# Swap by swap at the interface of a minibinder and a response regulator

The site on this target, a response regulator transcription factor from Streptomycetaceae, mixes hydrophobic side chains with arginines and loop backbone. A binder must cover the nonpolar surface without leaving polar groups stripped of water and unpaired.

Target sequence: MEAQNVVTVTIRAHDPISKEGTAVYLRSQPRIRVLSPGAASNADVVLVLAGQVTEATMVLMREAAVNSTNDGMRMVLVAASLTESQLVRAVGYGLASVLLRSCAGMARIAAAVLGTRSGRAELPAELTRVLLEELRAMQSRMPECGRLQPFDARETEVLRMLAKGLDTAEIATALNYSERTVKNVIHGIISRAGVRNRTHAVAYALTYGLI

Starting design, a helical minibinder of 72 residues: SSEDERREKRRIIEEMAIYFRRRRRILELLTSILKQQSGSNSPEARRIVARIRRRFKRQHRRFRMAARILRQ

In silico complex, binder last:
């Protein structure tokens, strides 16, 4: 037994005429409810209508994501074009479907709103490739310092003690070093790894399995 | 100076959390697209995404543990 669900949608657009025309069409759809501005934060789908995607468009999308009270919220973008950087940012806001404006009539938009809510994603092949490349880059990318650098045995031992919460004096005692030696080791770790401080070094080492 | 250290710790953890959230959303989106293209001509893409997803799960688990350790 499938639940009969009405999909709630809120429309974001800079052009009021496009917004209203789309709203009128979507309200005629039996499974779609266009939310009033006061209820917009609870929408299942945020429909973003743009010609060229601008920084103002990206702000609209970010604010919709931040203000949303619906953990399952998804975005549908109708646009003439989208840069690689804009795509990656928009996916972080909940973008799940992109319709090219040249190919998007009202029936197609309504279908995307309904399909996106049910977990369907629609993305041109070119943009799918961009996301694959971004994932591959993210996987190989080092934190701000570049490539991962292995730590030697002394550095690894100091990092493990830092991760246990020991301070410089405690580490010095545990490893039979002077405090000055421990501070020099920590400074070398920070410098070689290109991280900001000892806390960052520990987070980095733990996250990437170096300790 | 102790308050500065706590603020910097929170900032580092939050920056890394945003990074992992973005990766998770990209993986989820690509997984949905590839499921819809069942029998599609992109078996290589499905294999790549699956491998990346496994590595992501390991790294995300390690990050959560690192964040807990650092909050102590």
């Amino acid at each position: 037994m499938e639940a009969q669900n009405v999909v709630t949608v809120t429309i974001r657009a800079h052009d009021p005429i496009s917004k209203e025309g789309t709203a009128v069409y979507l309200r005629s759809q039996p499974r779609i409810r266009v939310l009033s501005p006061g209820a917009a934060s609870n929408a299942d789908v945020v429909l973003v209508l743009a010609g060229q995607v601008t920084e103002a468009t990206m702000v609209l999308m970010r604010e919709a994501a931040v203000n949303s009270t619906n953990d399952g919220m998804r975005m549908v973008l109708v646009a003439a074009s989208l840069t690689e950087s804009q795509l990656v940012r928009a996916v972080g806001y909940g973008l799940a479907s992109v319709l090219l404006r040249s190919c998007a009539g009202m029936a197609r938009i309504a279908a995307a709103v309904l399909g996106t809510r049910s977990g369907r994603a629609e993305l041109p092949a070119e943009l799918t490739r961009v996301l694959l490349e971004e994932l591959r880059a993210m996987q190989s990318r080092m934190p701000e310092c570049g490539r991962l650098q292995p730590f030697d045995a002394r550095e690894t031992e100091v990092l493990r003690m830092l991760a246990k919460g020991l301070d410089t004096a405690e580490i010095a005692t545990a490893l039979n070093y002077s405090e000055r030696t421990v501070k020099n080791v920590i400074h070398g770790i920070i410098s070689r790894a290109g991280v900001r401080n000892r806390t960052h070094a520990v987070a980095y080492a733990l996250t990437y399995g170096l300790i | 100076s102790s308050e500065d250290e706590r603020r910097e710790k929170r900032r580092i953890i939050e920056e890394m959390a945003i990074y992992f959230r973005r990766r998770r959303r990209i993986l989820e989106l690509l997984t949905s697209i590839l499921k819809q293209q069942s029998g599609s001509n992109s078996p290589e893409a499905r294999r790549i995404v699956a491998r990346i997803r496994r590595r992501f799960k390991r790294q995300h688990r390690r990050f959560r543990m690192a964040a807990r350790i650092l909050r102590q």

All structures, and all verdicts on whether binding rises, falls or holds, are computed rather than measured. Each candidate is built on the best design so far and compared with it. Below, residues numbered up to 72 are the binder's, and higher numbers are the target's.

## L29K

L29K sharply reduces predicted binding. L29, on helix 1, rests against target V91, A96 and L131. The candidate cannot be placed reliably on the target, so its contacts are unknown, but burying a charge among these nonpolar residues is probably costly.

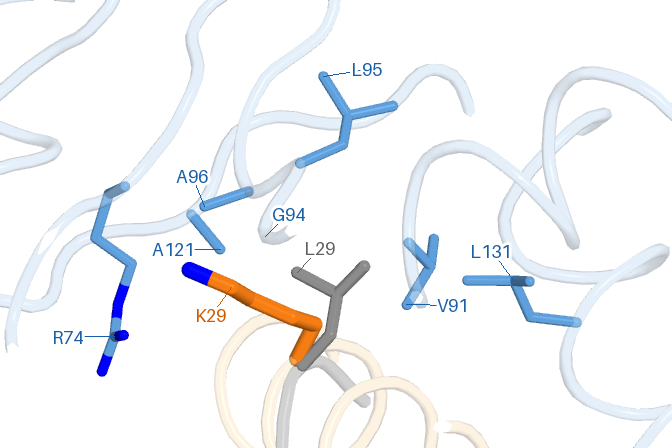
L29K is overlaid on the earlier pose near target V91, A96 and L131, with the old side chain gray, the new one orange and target residues blue. Here and below, any dashes link polar atoms that lie close in one sampled model; the description keeps to bonds found in a majority of the models.

## A66N

With A66N, predicted binding is essentially unchanged. Alanine and asparagine both lie against target L206 from helix 2, and the amide finds no evident polar partner. The swap is not kept.

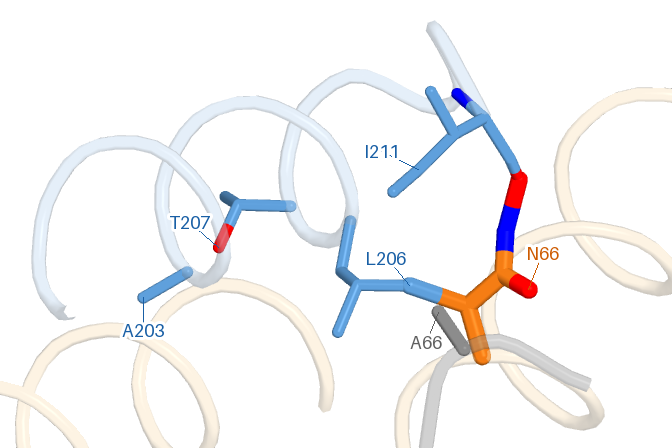
A66N is shown with target A203, L206 and T207.

## E8L, Y19F, I33V and R55E

Together, E8L, Y19F, I33V and R55E perform about like the start in silico and are set aside. L8 gives up a salt bridge to target R196 and a hydrogen bond to N197. F19, lacking the hydroxyl, leaves M138 and its backbone for M142. The smaller V33 keeps L123 but loses A121, while position 55 only grazes Q139 with either charge.

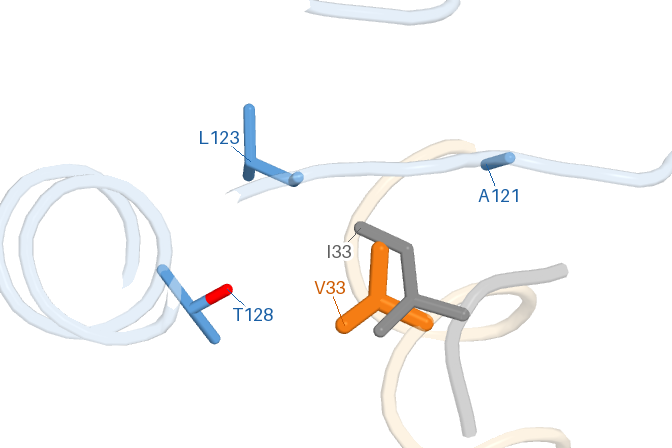
I33V appears beside target A121, L123 and T128.

## E15D

E15D leaves predicted binding about level and is not adopted. The shorter acid on helix 1 preserves the salt bridge to target R196, which may explain the tolerance.

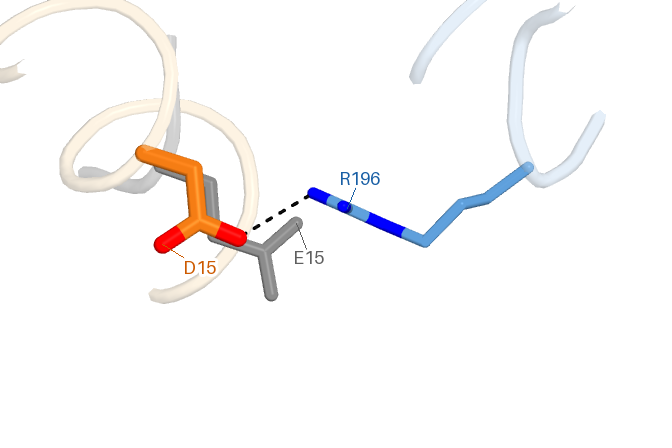
E15D is shown with target R196.

## E8L, I12L, L27F and Q59M

The candidate carrying E8L, I12L, L27F and Q59M underperforms in silico. L8 trades its polar links for contact with target G165, L12 exchanges H200 for V202, F27 nearly loses L135, and M59 moves from Y208 to M142. Binder E15 also loses its salt bridge to R196. Losing both bridges to that arginine may contribute, but no single swap can be blamed.

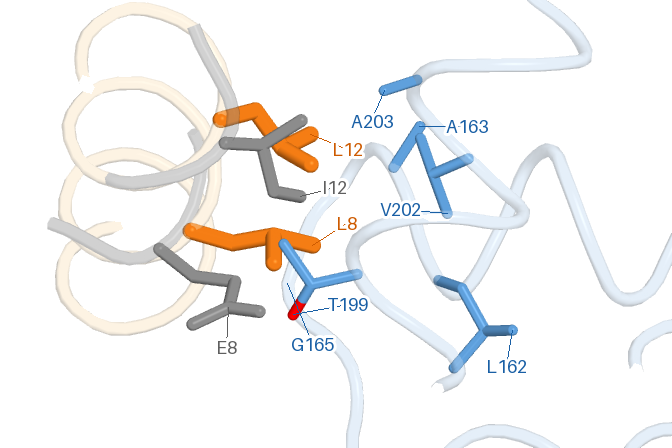
I12L and E8L appear near target G165, T199 and V202, with the old binder overlaid on the new pose.

## E3P, Y19F, R23I and Q59H

E3P, Y19F, R23I and Q59H bring a predicted gain, and all four are carried forward. F19 gives up the hydrogen bond to the target's M138 backbone but now lies across M138, R141 and M142. I23 keeps M138 and adds M142. From helix 2, H59 retains Y208, reaches M142 and hydrogen-bonds to the P143 backbone. Position 3 has no lasting contact before or after. Enclosing the hydrophobic M142 from both helices plausibly helps, though the credit belongs to the set.

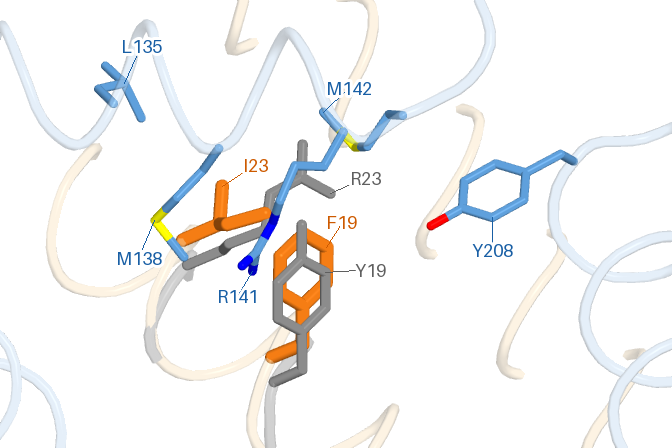
Y19F and R23I are shown with target M138, R141 and M142.

## E15F, R22K, R62K and F63L

Combining E15F, R22K, R62K and F63L makes little difference to predicted binding, and none is kept. F15 loses the bridge to target R196, and L63 loses T207. K22 settles against V88 and M138, while K62 leaves T207 and G209 to bond with the Y208 backbone. The binder shifts, and new contacts may offset the lost ones.

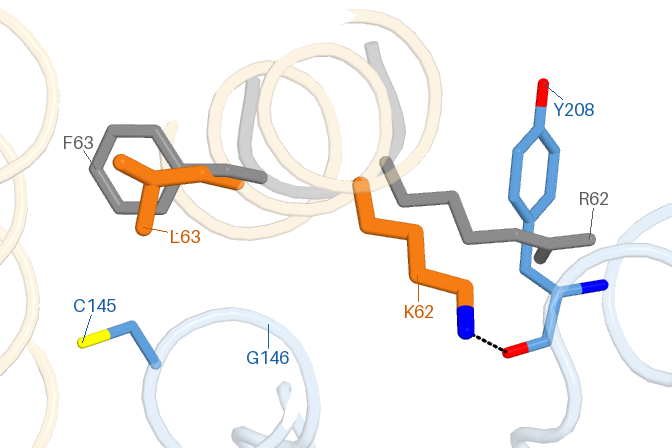
R62K and F63L appear near target C145, G146 and Y208, with the old binder overlaid on the new pose.

## R11V

R11V is roughly neutral in silico and is not retained. Valine removes a positive charge near target R196, which should relieve repulsion. However, binder E8 loses its bridge to that arginine, and F19 and I23 come away from M142, perhaps cancelling any benefit.

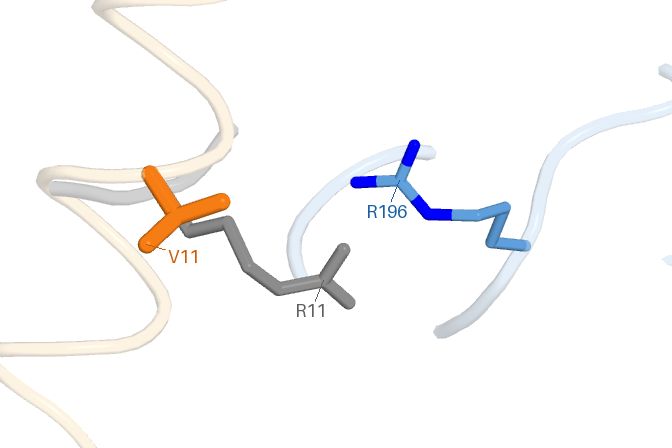
R11V is shown beside target R196.

## F19L, F20Y, R25K and A66G

After F19L, F20Y, R25K and A66G, predicted binding is about the same, so the set is dropped. In a shifted pose, L19 holds target M138 and R141 but loses M142, which Y20 picks up in place of T207. K25 stays on V91 and G92 without arginine's backbone hydrogen bond, and G66 only brushes L206. Y20 may be compensating for the smaller residue at 19.

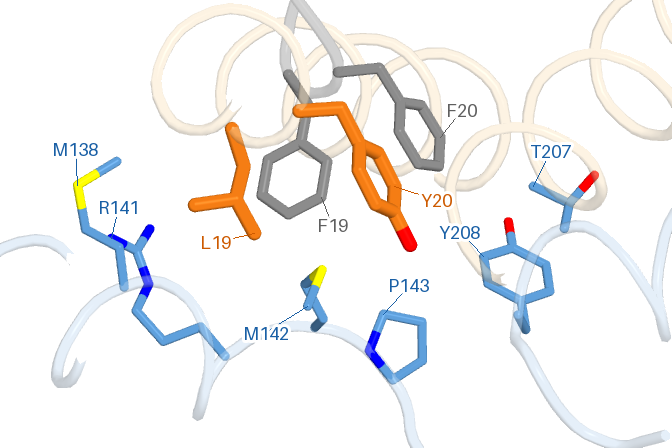
F19L and F20Y appear with target M138, R141, M142 and T207.

## R62K

R62K alone yields no clear predicted gain or loss and is not kept. Lysine preserves the charge and the contact with target T207, so the lost contact with G209 seems to matter little.

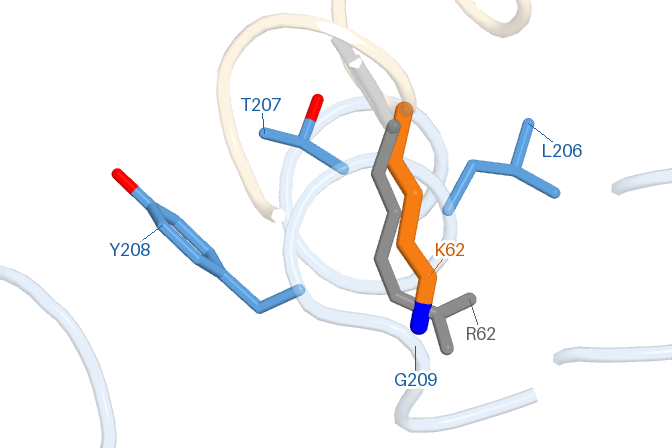
R62K is shown with target T207, Y208 and G209.

## M16R

M16R improves predicted binding and becomes part of the best design so far. Methionine on helix 1 rests on target A203 and T207, whereas arginine hydrogen-bonds to the backbone of R141, M142 and E144. Here a target helix gives way to a loop, and exposed carbonyls at such a site plausibly suit a positive side chain with several donors.

The binder also shifts. On helix 2, I52 gains target R136, R55 bonds to Q139 and F56 meets M142, while E8 and R11 leave R196. The gain is due to this one swap, but it may act partly through the new pose.

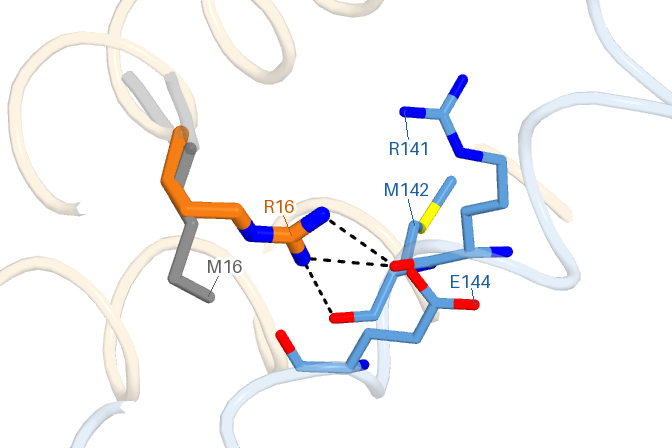
M16R appears with target R141, M142 and E144, with the old binder overlaid on the new pose.

## F19I, L27N, S32N and Q36Y

F19I, L27N, S32N and Q36Y make predicted binding much weaker. I19 touches target P143 instead of M138, R141 and M142, and the polar N27 scarcely reaches L135. N32 preserves the hydrogen bond to the G119 backbone, but Y36 loses the one to A121 and leans on R120. Poorer hydrophobic coverage at 19 and 27 is a likely cause, though the effects are entangled.

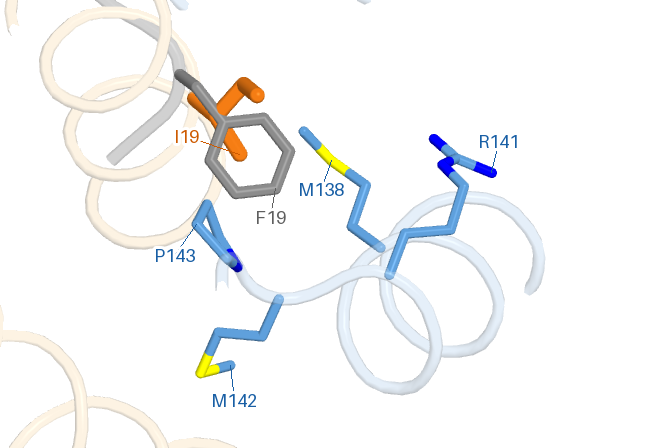
F19I is shown with target M138, R141, M142 and P143.

## F19E, L30R, S32R and R61E

F19E, L30R, S32R and R61E produce a large predicted loss. As the pose moves, E19 forms a salt bridge with target R141 but abandons M138 and M142. R30 bonds to the T128 backbone and loses leucine's contacts with L131 and L132. R32 forfeits the G119 hydrogen bond and approaches the like-charged R74, and E61 loses its bond to Y208. The new polar links apparently cannot repay these combined costs.

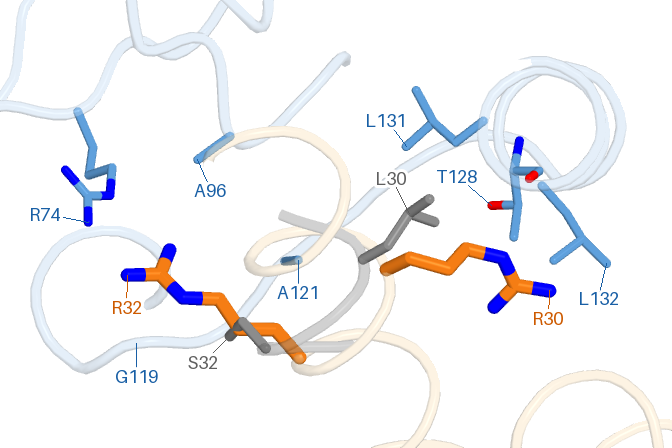
L30R and S32R appear with target R74, G119, T128, L131 and L132.

## Q36M

Q36M leaves predicted binding effectively unchanged and is not adopted. Methionine loses the hydrogen bond to the target's A121 backbone and merely skims R120. That bond seems dispensable, perhaps because water can replace it.

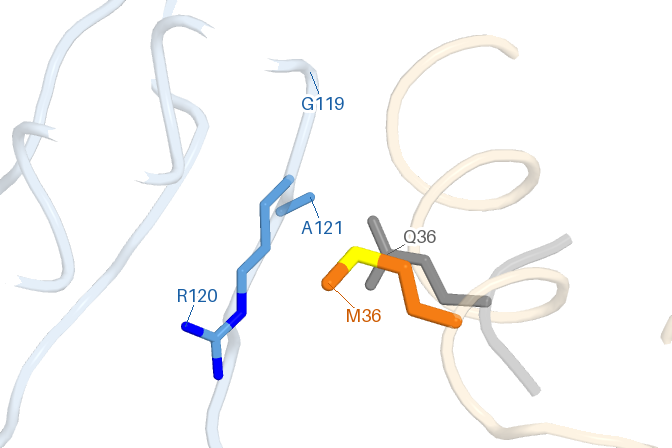
Q36M is shown with target G119, R120 and A121.

## I12G

I12G roughly matches the best design so far in silico, and isoleucine stays. Removing the side chain ends its contacts with target R147 and L148, while binder R16 switches a backbone bond from E144 to C145. The contacts do not explain why the lost packing costs so little.

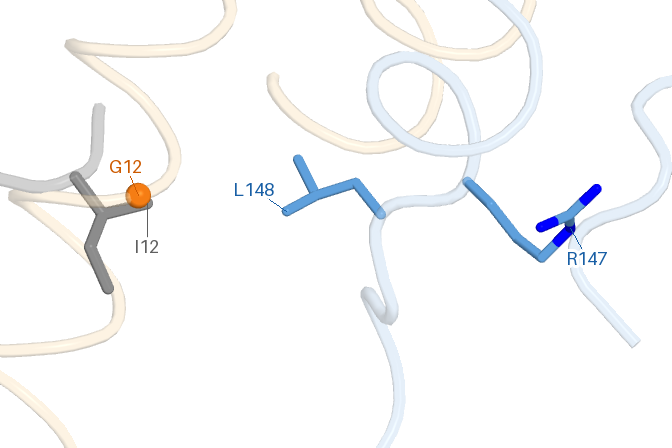
I12G appears beside target R147 and L148.

## F19V

With F19V, predicted binding is reduced. Like isoleucine earlier, valine contacts target P143 in place of M138, R141 and M142. Both residues branch close to the backbone and may be poorly shaped to reach that patch, whereas leucine keeps part of it. This suggests that F19I contributes to the earlier loss.

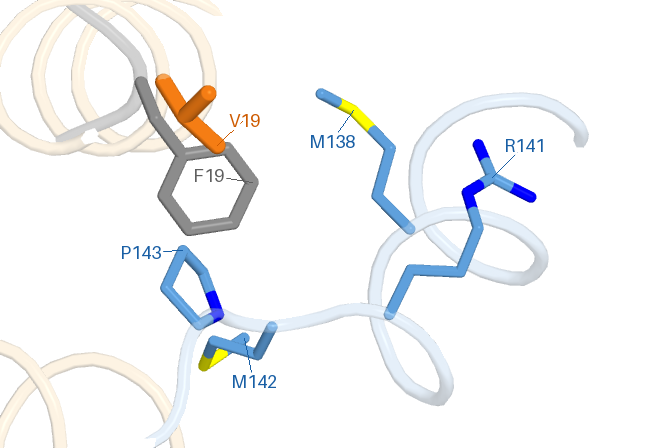
F19V is shown with target M138, R141, M142 and P143.

## I33V

I33V on its own holds predicted binding about steady and is not carried forward. Valine still meets target A121 and L123, so a slightly smaller hydrophobic side chain appears sufficient.

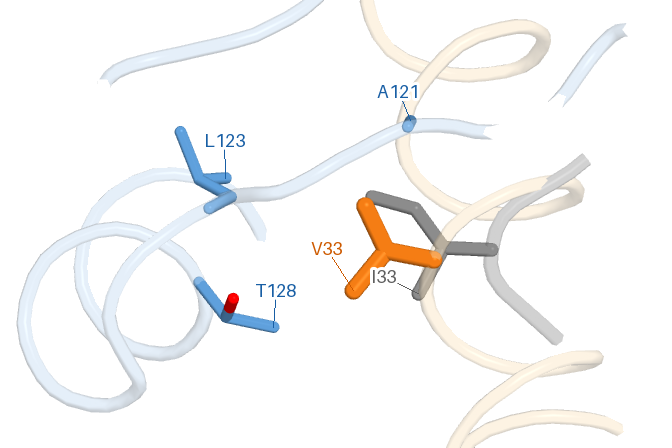
I33V is drawn with target A121, L123 and T128.

## I69K

I69K has no appreciable effect on predicted binding and is not kept. Isoleucine, near the end of helix 2, contacts target P150, F151, R192 and A193, while lysine only grazes the last two. A charge so near the terminus may be able to escape into solvent.

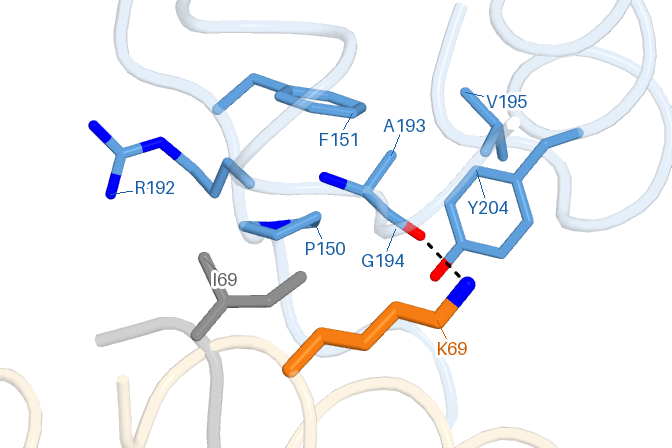
I69K appears with target P150, F151, R192 and A193.

## E3P, M16R, Y19F, R23I and Q59H together

The best design overall carries these five swaps. Its predicted binding is far stronger than that of the start, and its interface is modelled with confidence.

Final sequence: SSPDERREKRRIIEERAIFFRRIRRILELLTSILKQQSGSNSPEARRIVARIRRRFKRHHRRFRMAARILRQ

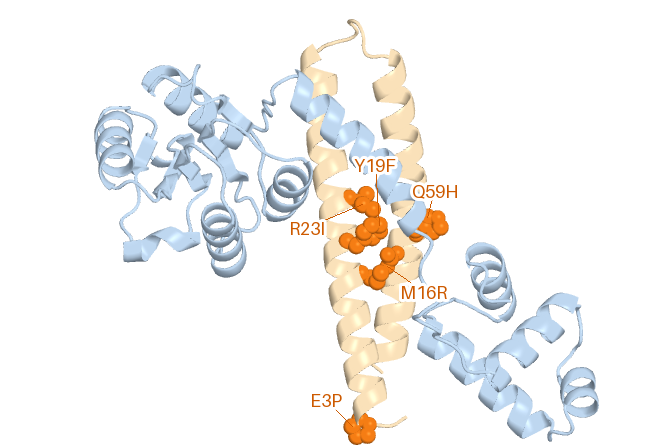
The final complex shows the target in pale blue and the binder in pale orange, with the side chains from E3P, M16R, Y19F, R23I and Q59H as orange spheres.

The predictions favor a hydrophobic face on helix 1, where binder I26, L27, L29, L30 and I33 cover the target surface around V91, A121, L131 and L135. They also favor phenylalanine at 19, spanning target M138, R141 and M142, and arginine at 16, donating hydrogen bonds to the neighboring backbone. Binder I23, F56 and H59 complete the enclosure of M142, although their separate contributions are untested. Positions 12, 33, 36 and 69 each tolerate the single swap tried in the final pose.

The clearest things to avoid are lysine at 29 and valine at 19. Combined swaps also caution against isoleucine or glutamate at 19, polar or charged residues at 27 and 30, and a positive charge at 32 beside target R74.